# Editing an antibody Fv against a FeoA-like protein

The target was ferrous iron transporter FeoA-like domain-containing protein.

Target sequence: MSGPHEKKGTKMEQGQTMTLRDVPVGERARVKKLSGEGAVKRHIMDMGITKGVEVFVRKVAPLGDPLEVTVRGYELSLRKSEAENVLVERIA

Starting antibody Fv: VH: QVQLQESGAGLVKPSETLSLTCGVAGGSVGSGVWSWIRQPPGKGLEWIGEINALGGTNYNPSLKSRVTISVDTSKSQFSLKLSSVTAADTAVYYCARLSGEEVEVPVIVYWGQGTLVTVSS VL: DIQMTQSPSILSASVGDRVTITCRASQSINSLLAWYQQKPGKAPTLVIYDASTLASGVPSRFSGTESGTEFTLTISSLQPDDFATYYCQQYDSSSFTFGQGTKLEIK

Backbone model:
Amino acid sequence: MSGPHEKKGTKMEQGQTMTLRDVPVGERARVKKLSGEGAVKRHIMDMGITKGVEVFVRKVAPLGDPLEVTVRGYELSLRKSEAENVLVERIA
Amino acid sequence: QVQLQESGAGLVKPSETLSLTCGVAGGSVGSGVWSWIRQPPGKGLEWIGEINALGGTNYNPSLKSRVTISVDTSKSQFSLKLSSVTAADTAVYYCARLSGEEVEVPVIVYWGQGTLVTVSS
Amino acid sequence: DIQMTQSPSILSASVGDRVTITCRASQSINSLLAWYQQKPGKAPTLVIYDASTLASGVPSRFSGTESGTEFTLTISSLQPDDFATYYCQQYDSSSFTFGQGTKLEIK
Repeated sequence: MSGPHEKKGTKMEQGQTMTLRDVPVGERARVKKLSGEGAVKRHIMDMGITKGVEVFVRKVAPLGDPLEVTVRGYELSLRKSEAENVLVERIA
Repeated sequence: QVQLQESGAGLVKPSETLSLTCGVAGGSVGSGVWSWIRQPPGKGLEWIGEINALGGTNYNPSLKSRVTISVDTSKSQFSLKLSSVTAADTAVYYCARLSGEEVEVPVIVYWGQGTLVTVSS
Repeated sequence: DIQMTQSPSILSASVGDRVTITCRASQSINSLLAWYQQKPGKAPTLVIYDASTLASGVPSRFSGTESGTEFTLTISSLQPDDFATYYCQQYDSSSFTFGQGTKLEIK
């Protein structure tokens, strides 16, 4: 999967699909799909991260891991490895 | 597969606390998102709230000040407490699990049988 | 707070009829709508989620459609087992809300 040009800093448009890891701090996204194996997918779902839910990225630790997010009223810490399995679309 | 069974007192006095437990079989209460829903006799459904596998809770705003949902993994149970009840809290109470193996959205896939709780002096 | 309004409250129909039950959301809910069937004395069961996806084991005579904030459950040819009360439910917000129900009765 590669675009003709894809770098950090590319302006994202509403509705663009990406992983939760790449959603900027202060933005919201909607979960479109969970990828990964059944066990990994179930662990993400155990946190309440399922298709259709809104996720707000509150902050990222200084080393880029973990992410702190709000999902369905829960505050959660996610590792990058978990967030990479959560496909999302940005929402306004 | 997952089986849910409500238990608790069927009669509660006004101003007291309604307390129910849901026994979970055929799955781990420490996995999944667990919910309580109620239905007054002859009326519709009202979502009360839920608890995730990390112990995080999310409650219906209209009930939030009176609701506590908790999990006891050692007993394979999760519970509901609703404080300061009135006659308006008379309903059938269902415990439930959101999502499932092939349903990856936060809809109610598994329901308990329901238990009637009457609030009466 | 998202309000869900169902219509009609009661629908009388005969076996073999095509019936339609409507649910209207007070705002856009991004197709995040479920339909449940409930028979007397029983817990509800999931019929449709994501507005139009049939739950496992649900007969193909059930279908769901949407237009804007209006959602429709259709049963193309009623069977005796379909007489029940139907509820819609939105799950777009963190606080789930249900419609007030539509009772489908035998004429």

All structures and binding effects described here came from computation rather than measurement.

## Light I to V at position 29

Changing I to V at position 29 in CDR-L1 (each chain numbered sequentially) left predicted affinity about the same. Neither side chain made a steady contact with the target, so the lost methyl group probably mattered little. The starting design remained the running best.

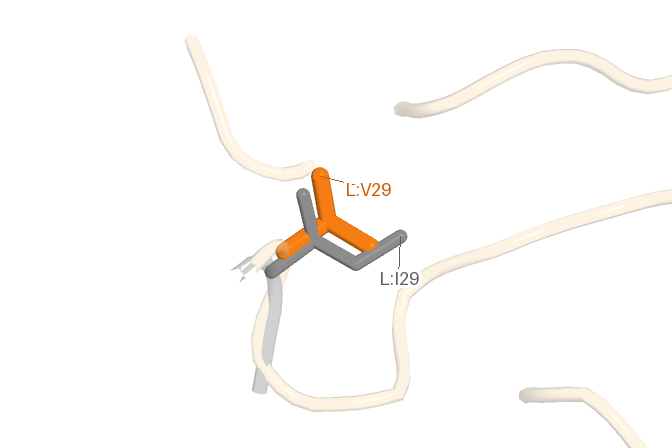
Light I to V at position 29, old side chain gray and new orange, with no target residue (blue in other close-ups) near enough to draw. These views use one predicted model apiece and draw its polar contacts as dashes; the text follows the consensus of the predictions, so the two can differ.

## Heavy N to D at position 52

With N to D at position 52 in CDR-H2, computed binding went down sharply, and the edit was dropped. Heavy N52 had hydrogen-bonded to the backbone of target M47 and rested against M47 and Y74. The variant could not be placed reliably on the target. One plausible cause is that an amide can donate a hydrogen bond to a backbone carbonyl, whereas a charged carboxylate cannot.

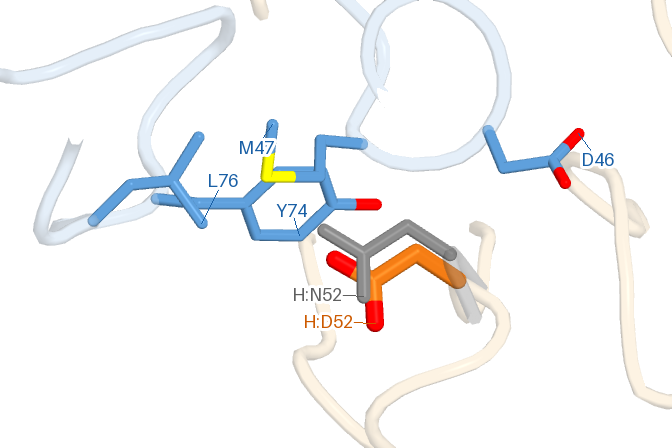
Heavy N to D at position 52, with target D46, M47, Y74 and L76.

## Heavy N to G at 52, L to F at 98 and P to L at 106

This variant combined N to G at position 52 with two CDR-H3 edits, L to F at position 98 and P to L at position 106. It scored below the running best and was set aside. Heavy G52 kept none of the asparagine's contacts, and position 98 had no steady partner in either form. Heavy L106 exchanged target V53 for contact with R72 and a backbone hydrogen bond to T50. Target D46 gained a salt bridge with heavy R97 but lost backbone hydrogen bonds with heavy G32 and A53. No single edit could be blamed.

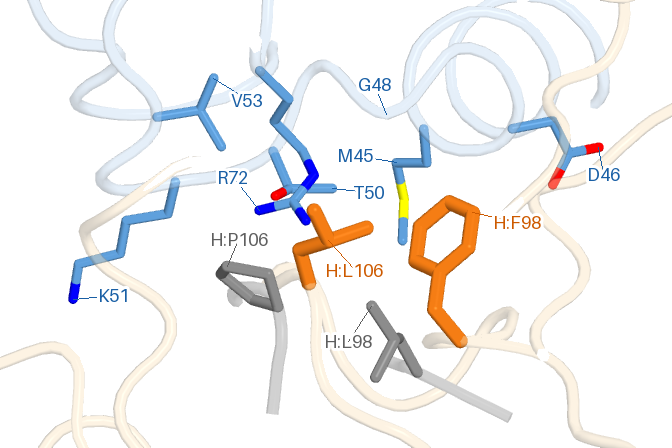
Heavy P to L at position 106 and L to F at position 98, with target residues including T50, V53 and R72.

## Heavy E to F at position 50

The CDR-H2 edit E to F at position 50 was predicted to diminish binding greatly and was discarded. Heavy E50 had formed a salt bridge with target R72, and had both touched and hydrogen-bonded to Y74. Phenylalanine can supply neither polar interaction, which may explain the loss, although the variant's bound arrangement was too uncertain to interpret.

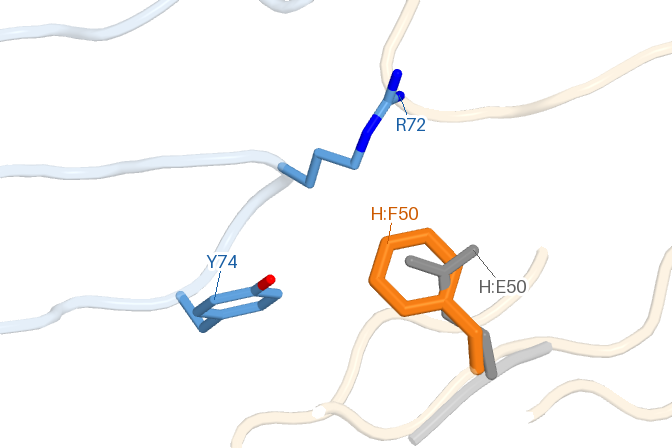
Heavy E to F at position 50, with target R72 and Y74.

## Heavy G to N at position 32

A variant with G to N at position 32 in CDR-H1 scored about level with the running best and was not kept. The hydrogen bond to target D46 survived, consistent with its use of the binder's backbone. Neighboring heavy S31 lost its own hydrogen bond to D46 at no evident net cost.

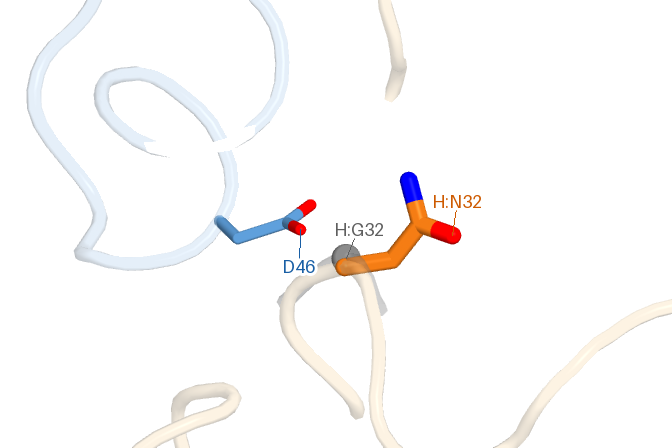
Heavy G to N at position 32, with target D46.

## Light N to S at position 30

Computed binding held steady after N to S at position 30 in CDR-L1, so the running best stood. Light N30 had leaned against target R30, while the shorter serine found no lasting partner. That contact appeared dispensable.

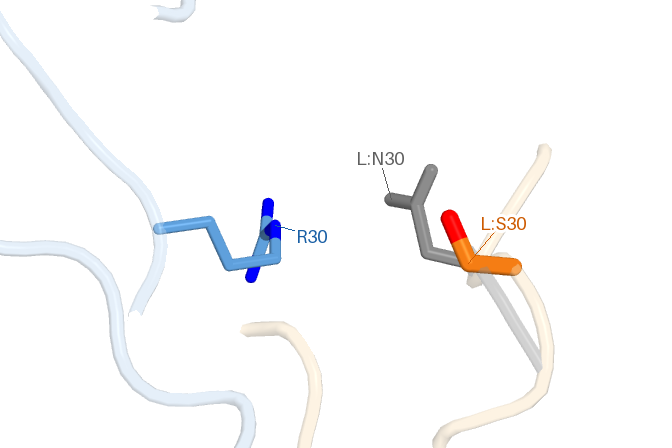
Light N to S at position 30, with target R30.

## Heavy E to L at 50 and N to I at 52, light F to Q at 96

Heavy E to L at position 50 and N to I at position 52 came with light F to Q at position 96 in CDR-L3. Predicted affinity was lower, and none was retained. Heavy L50 lost the links to target R72 and Y74, and light Q96 lost the phenylalanine's contact with R72. Heavy I52 touched target M47, G48, R72 and Y74 but lacked the hydrogen bond to M47. Target D46 again traded its bonds with heavy G32 and A53 for a salt bridge with heavy R97. Broader nonpolar contact seemed a poor substitute for the polar network, though the edits were not separated.

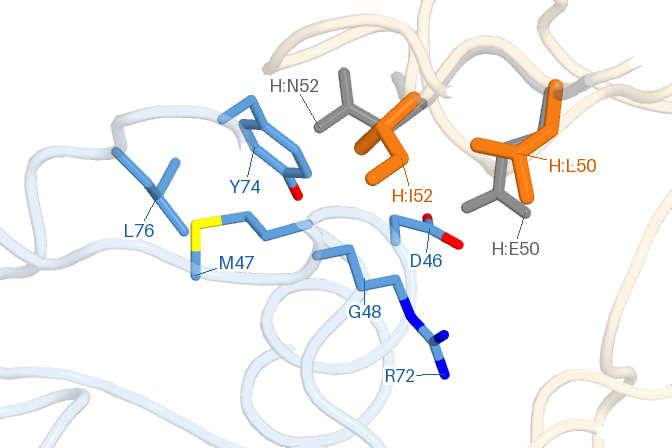
Heavy N to I at position 52 and E to L at position 50, with target residues including M47, G48, R72 and Y74.

## Heavy G to S at 32 and A to K at 53, light D to I at 50

The variant carrying heavy G to S at position 32, heavy A to K at position 53 and light D to I at position 50 was expected to be a weaker binder and was dropped. Both heavy positions kept their backbone bonds to target D46, and K53 in CDR-H2 added a hydrogen bond to target H43. In CDR-L2, however, light I50 only grazed target K51, with which the aspartate had formed a salt bridge. That lost charge pair was the likeliest cause. Heavy S31 also lost its bond to D46, but this had been tolerated earlier.

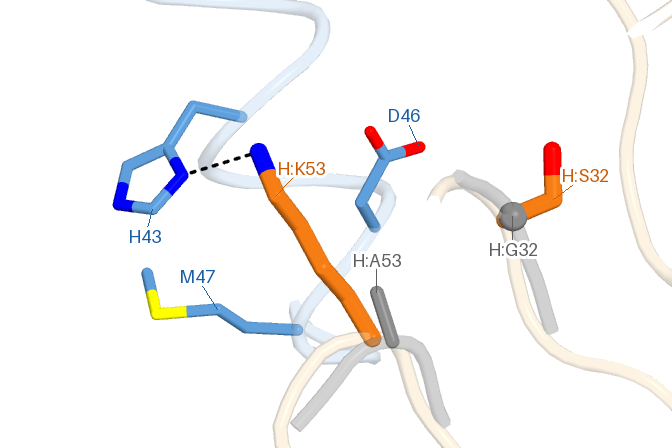
Heavy A to K at position 53 and G to S at position 32, with target H43, D46 and M47.

## Heavy G to L at 56 and E to L at 101, light L to Q at 32

Heavy G to L at position 56 and E to L at position 101 came with light L to Q at position 32. Computed binding went up, and all three entered the running best. In CDR-H2, L56 settled against target Y74, which glycine had hardly reached. In CDR-H3, L101 lay against target K41 and R42, where glutamate had made no steady contact; such long basic side chains offer nonpolar stems as well as charge. In CDR-L1, Q32 kept the contact with target G52 and added a hydrogen bond to its backbone. Any of these gains could have contributed.

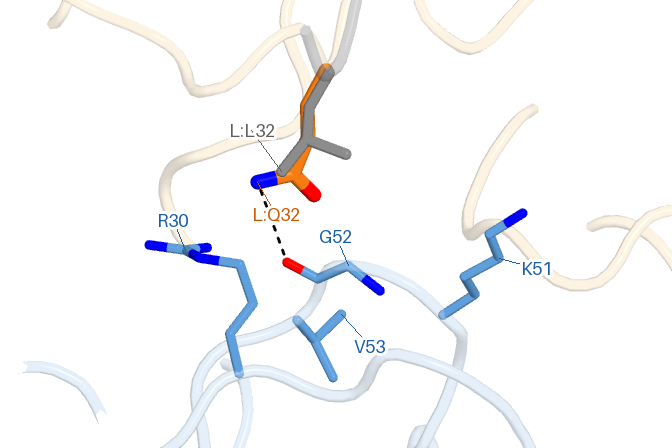
Light L to Q at position 32, with target R30, K51, G52 and V53.

## Heavy V to I at position 33

Predicted affinity was essentially unchanged by V to I at position 33 in CDR-H1, and valine stayed. Both residues merely brushed target M45, D46, G48 and Y74, so the extra methyl group apparently filled no useful space. Heavy N52 lost its packing against target M47 without an evident net penalty.

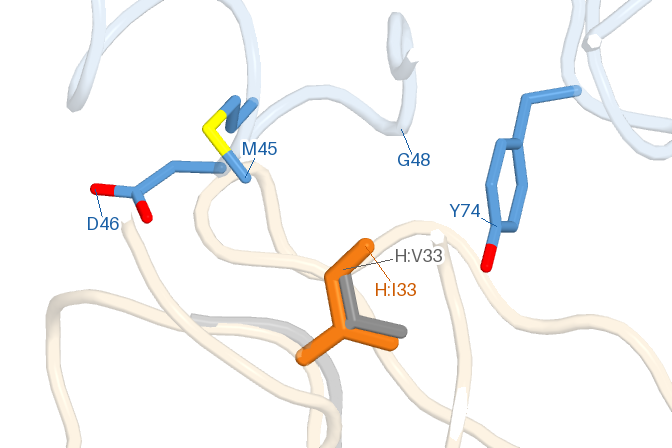
Heavy V to I at position 33, with target M45, D46, G48 and Y74.

## Heavy G to N at position 100

With G to N at position 100 in CDR-H3, the variant scored above the running best and replaced it. Glycine and asparagine alike made only glancing contact with target M45, so the contacts did not explain the gain. Reduced loop flexibility was one untested possibility.

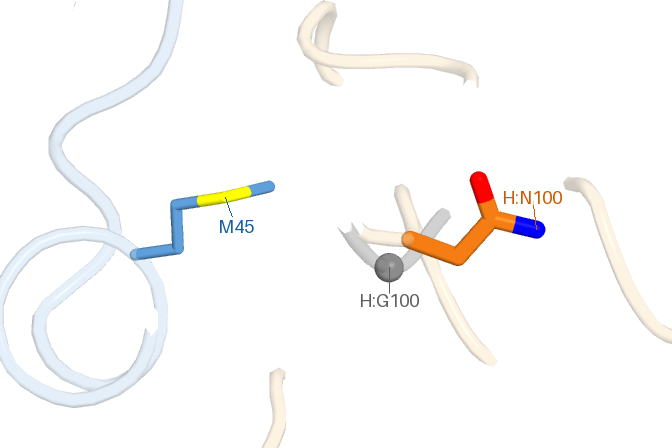
Heavy G to N at position 100, with target M45.

## Light S to Y at position 93

The CDR-L3 edit S to Y at position 93 was predicted to diminish binding and was not carried forward. The backbone of light S93 had hydrogen-bonded to target R72, whereas Y93 scarcely met that residue. The bulky ring may have shifted the loop enough to break the bond.

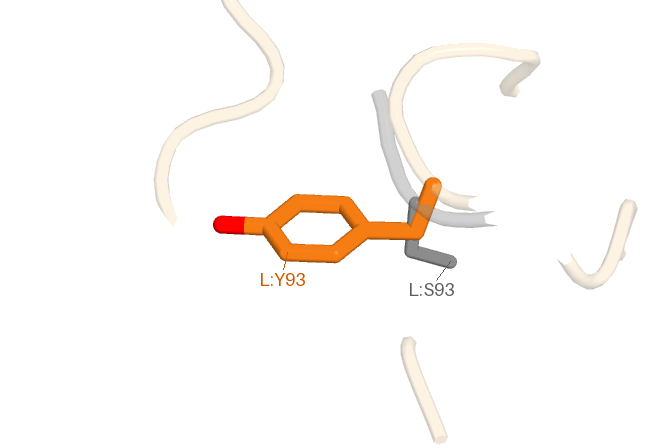
Light S to Y at position 93, with no target residue near enough to draw.

## Heavy P to M at position 106

Predicted affinity was higher with P to M at position 106 in CDR-H3, and the edit joined the running best. Proline had touched target V53; methionine instead lay against G48, T50 and R72. Its long, flexible side chain plausibly fitted these target loops better. Leucine here had also reached T50 and R72, but the two accompanying edits in that lower-scoring variant obscured its own effect.

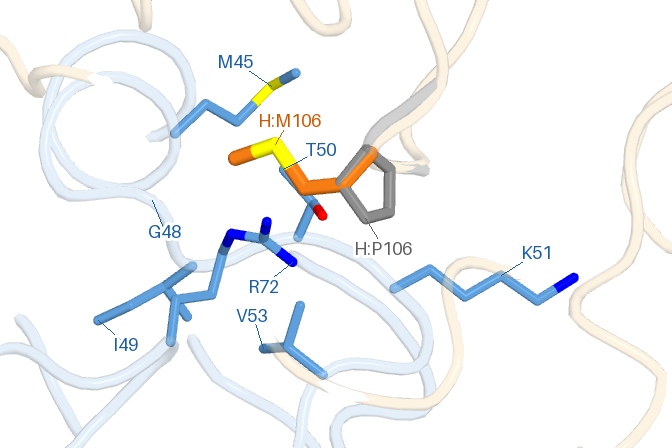
Heavy P to M at position 106, with target residues including G48, T50, V53 and R72.

## Heavy N to E at position 58

After N to E at position 58 in CDR-H2, computed binding went down, so asparagine stayed. Heavy E58 still touched target Y74 but lost the hydrogen bond to the R72 backbone, probably because its side chain lacked a donor. Heavy L56 also lost contact with target L76, and light S94 lost its backbone bond to target R72.

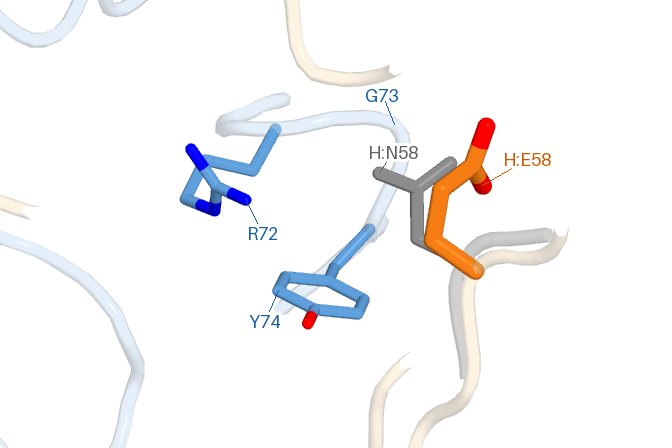
Heavy N to E at position 58, with target R72, G73 and Y74.

## Heavy S to G at 31, N to F at 52 and L to R at 56

This variant combined S to G at position 31 in CDR-H1 with N to F at position 52 and L to R at position 56. It scored far below the running best and was discarded. Heavy G31 lost the hydrogen bond to target D46, and heavy F52 touched target M47, G48 and Y74 without the asparagine's hydrogen bond. Heavy R56 stayed against target Y74 and bonded to the E75 backbone but left L76. Heavy E50 also lost its hold on Y74, and heavy A53 its backbone bond to D46. Crowding by the ring may have disturbed this network, though its share could not be isolated.

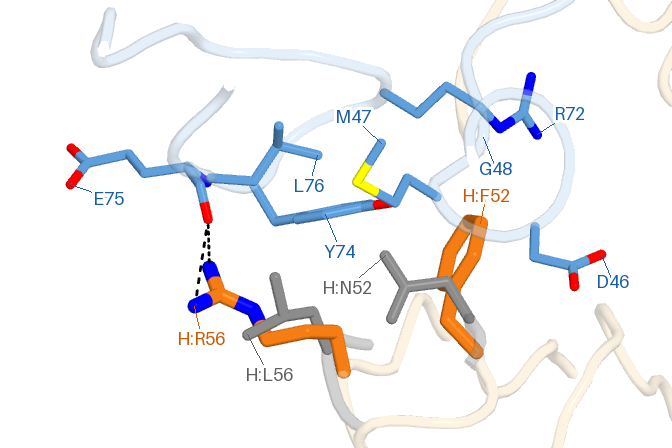
Heavy N to F at position 52 and L to R at position 56, with target residues including M47, Y74, E75 and L76.

## The best design and what the target favored

Final sequence: VH: QVQLQESGAGLVKPSETLSLTCGVAGGSVGSGVWSWIRQPPGKGLEWIGEINALGLTNYNPSLKSRVTISVDTSKSQFSLKLSSVTAADTAVYYCARLSNLEVEVMVIVYWGQGTLVTVSS VL: DIQMTQSPSILSASVGDRVTITCRASQSINSQLAWYQQKPGKAPTLVIYDASTLASGVPSRFSGTESGTEFTLTISSLQPDDFATYYCQQYDSSSFTFGQGTKLEIK

This design carried heavy L56, N100, L101 and M106 together with light Q32. It was expected to be a far stronger binder than the start, and its interface was modelled with confidence.

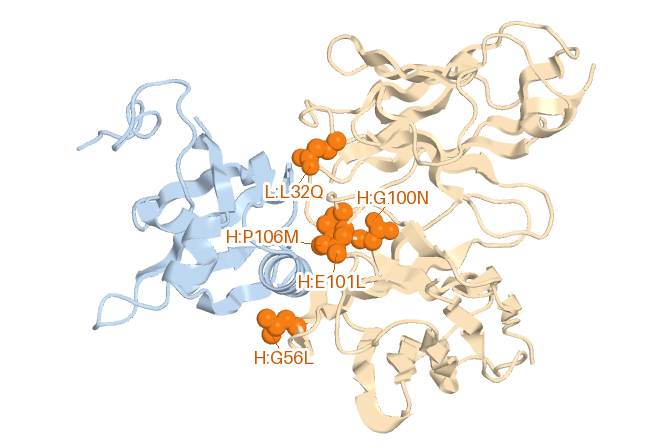
The final complex, with the target pale blue, the binder pale orange and side chains that differ from the start as orange spheres.

The predictions favored a polar core in CDR-H2: an acid at heavy 50 for target R72 and Y74, and asparagines at heavy 52 and 58 for the backbones of target M47 and R72. Single edits supported each of these. Heavy G32 and A53 held target D46 through their backbones. Acids at light 50, light 92 and heavy 104 paired with target K51, R30 and K41, respectively, although none was tested alone.

Around that core, the predictions favored methionine at heavy 106, asparagine at heavy 100 and, as a group, leucines at heavy 56 and 101 with a hydrogen-bonding glutamine at light 32. They argued against acids in place of the CDR-H2 asparagines at 52 and 58, hydrophobic replacements at heavy 50 or 52, and a bulky ring at light 93.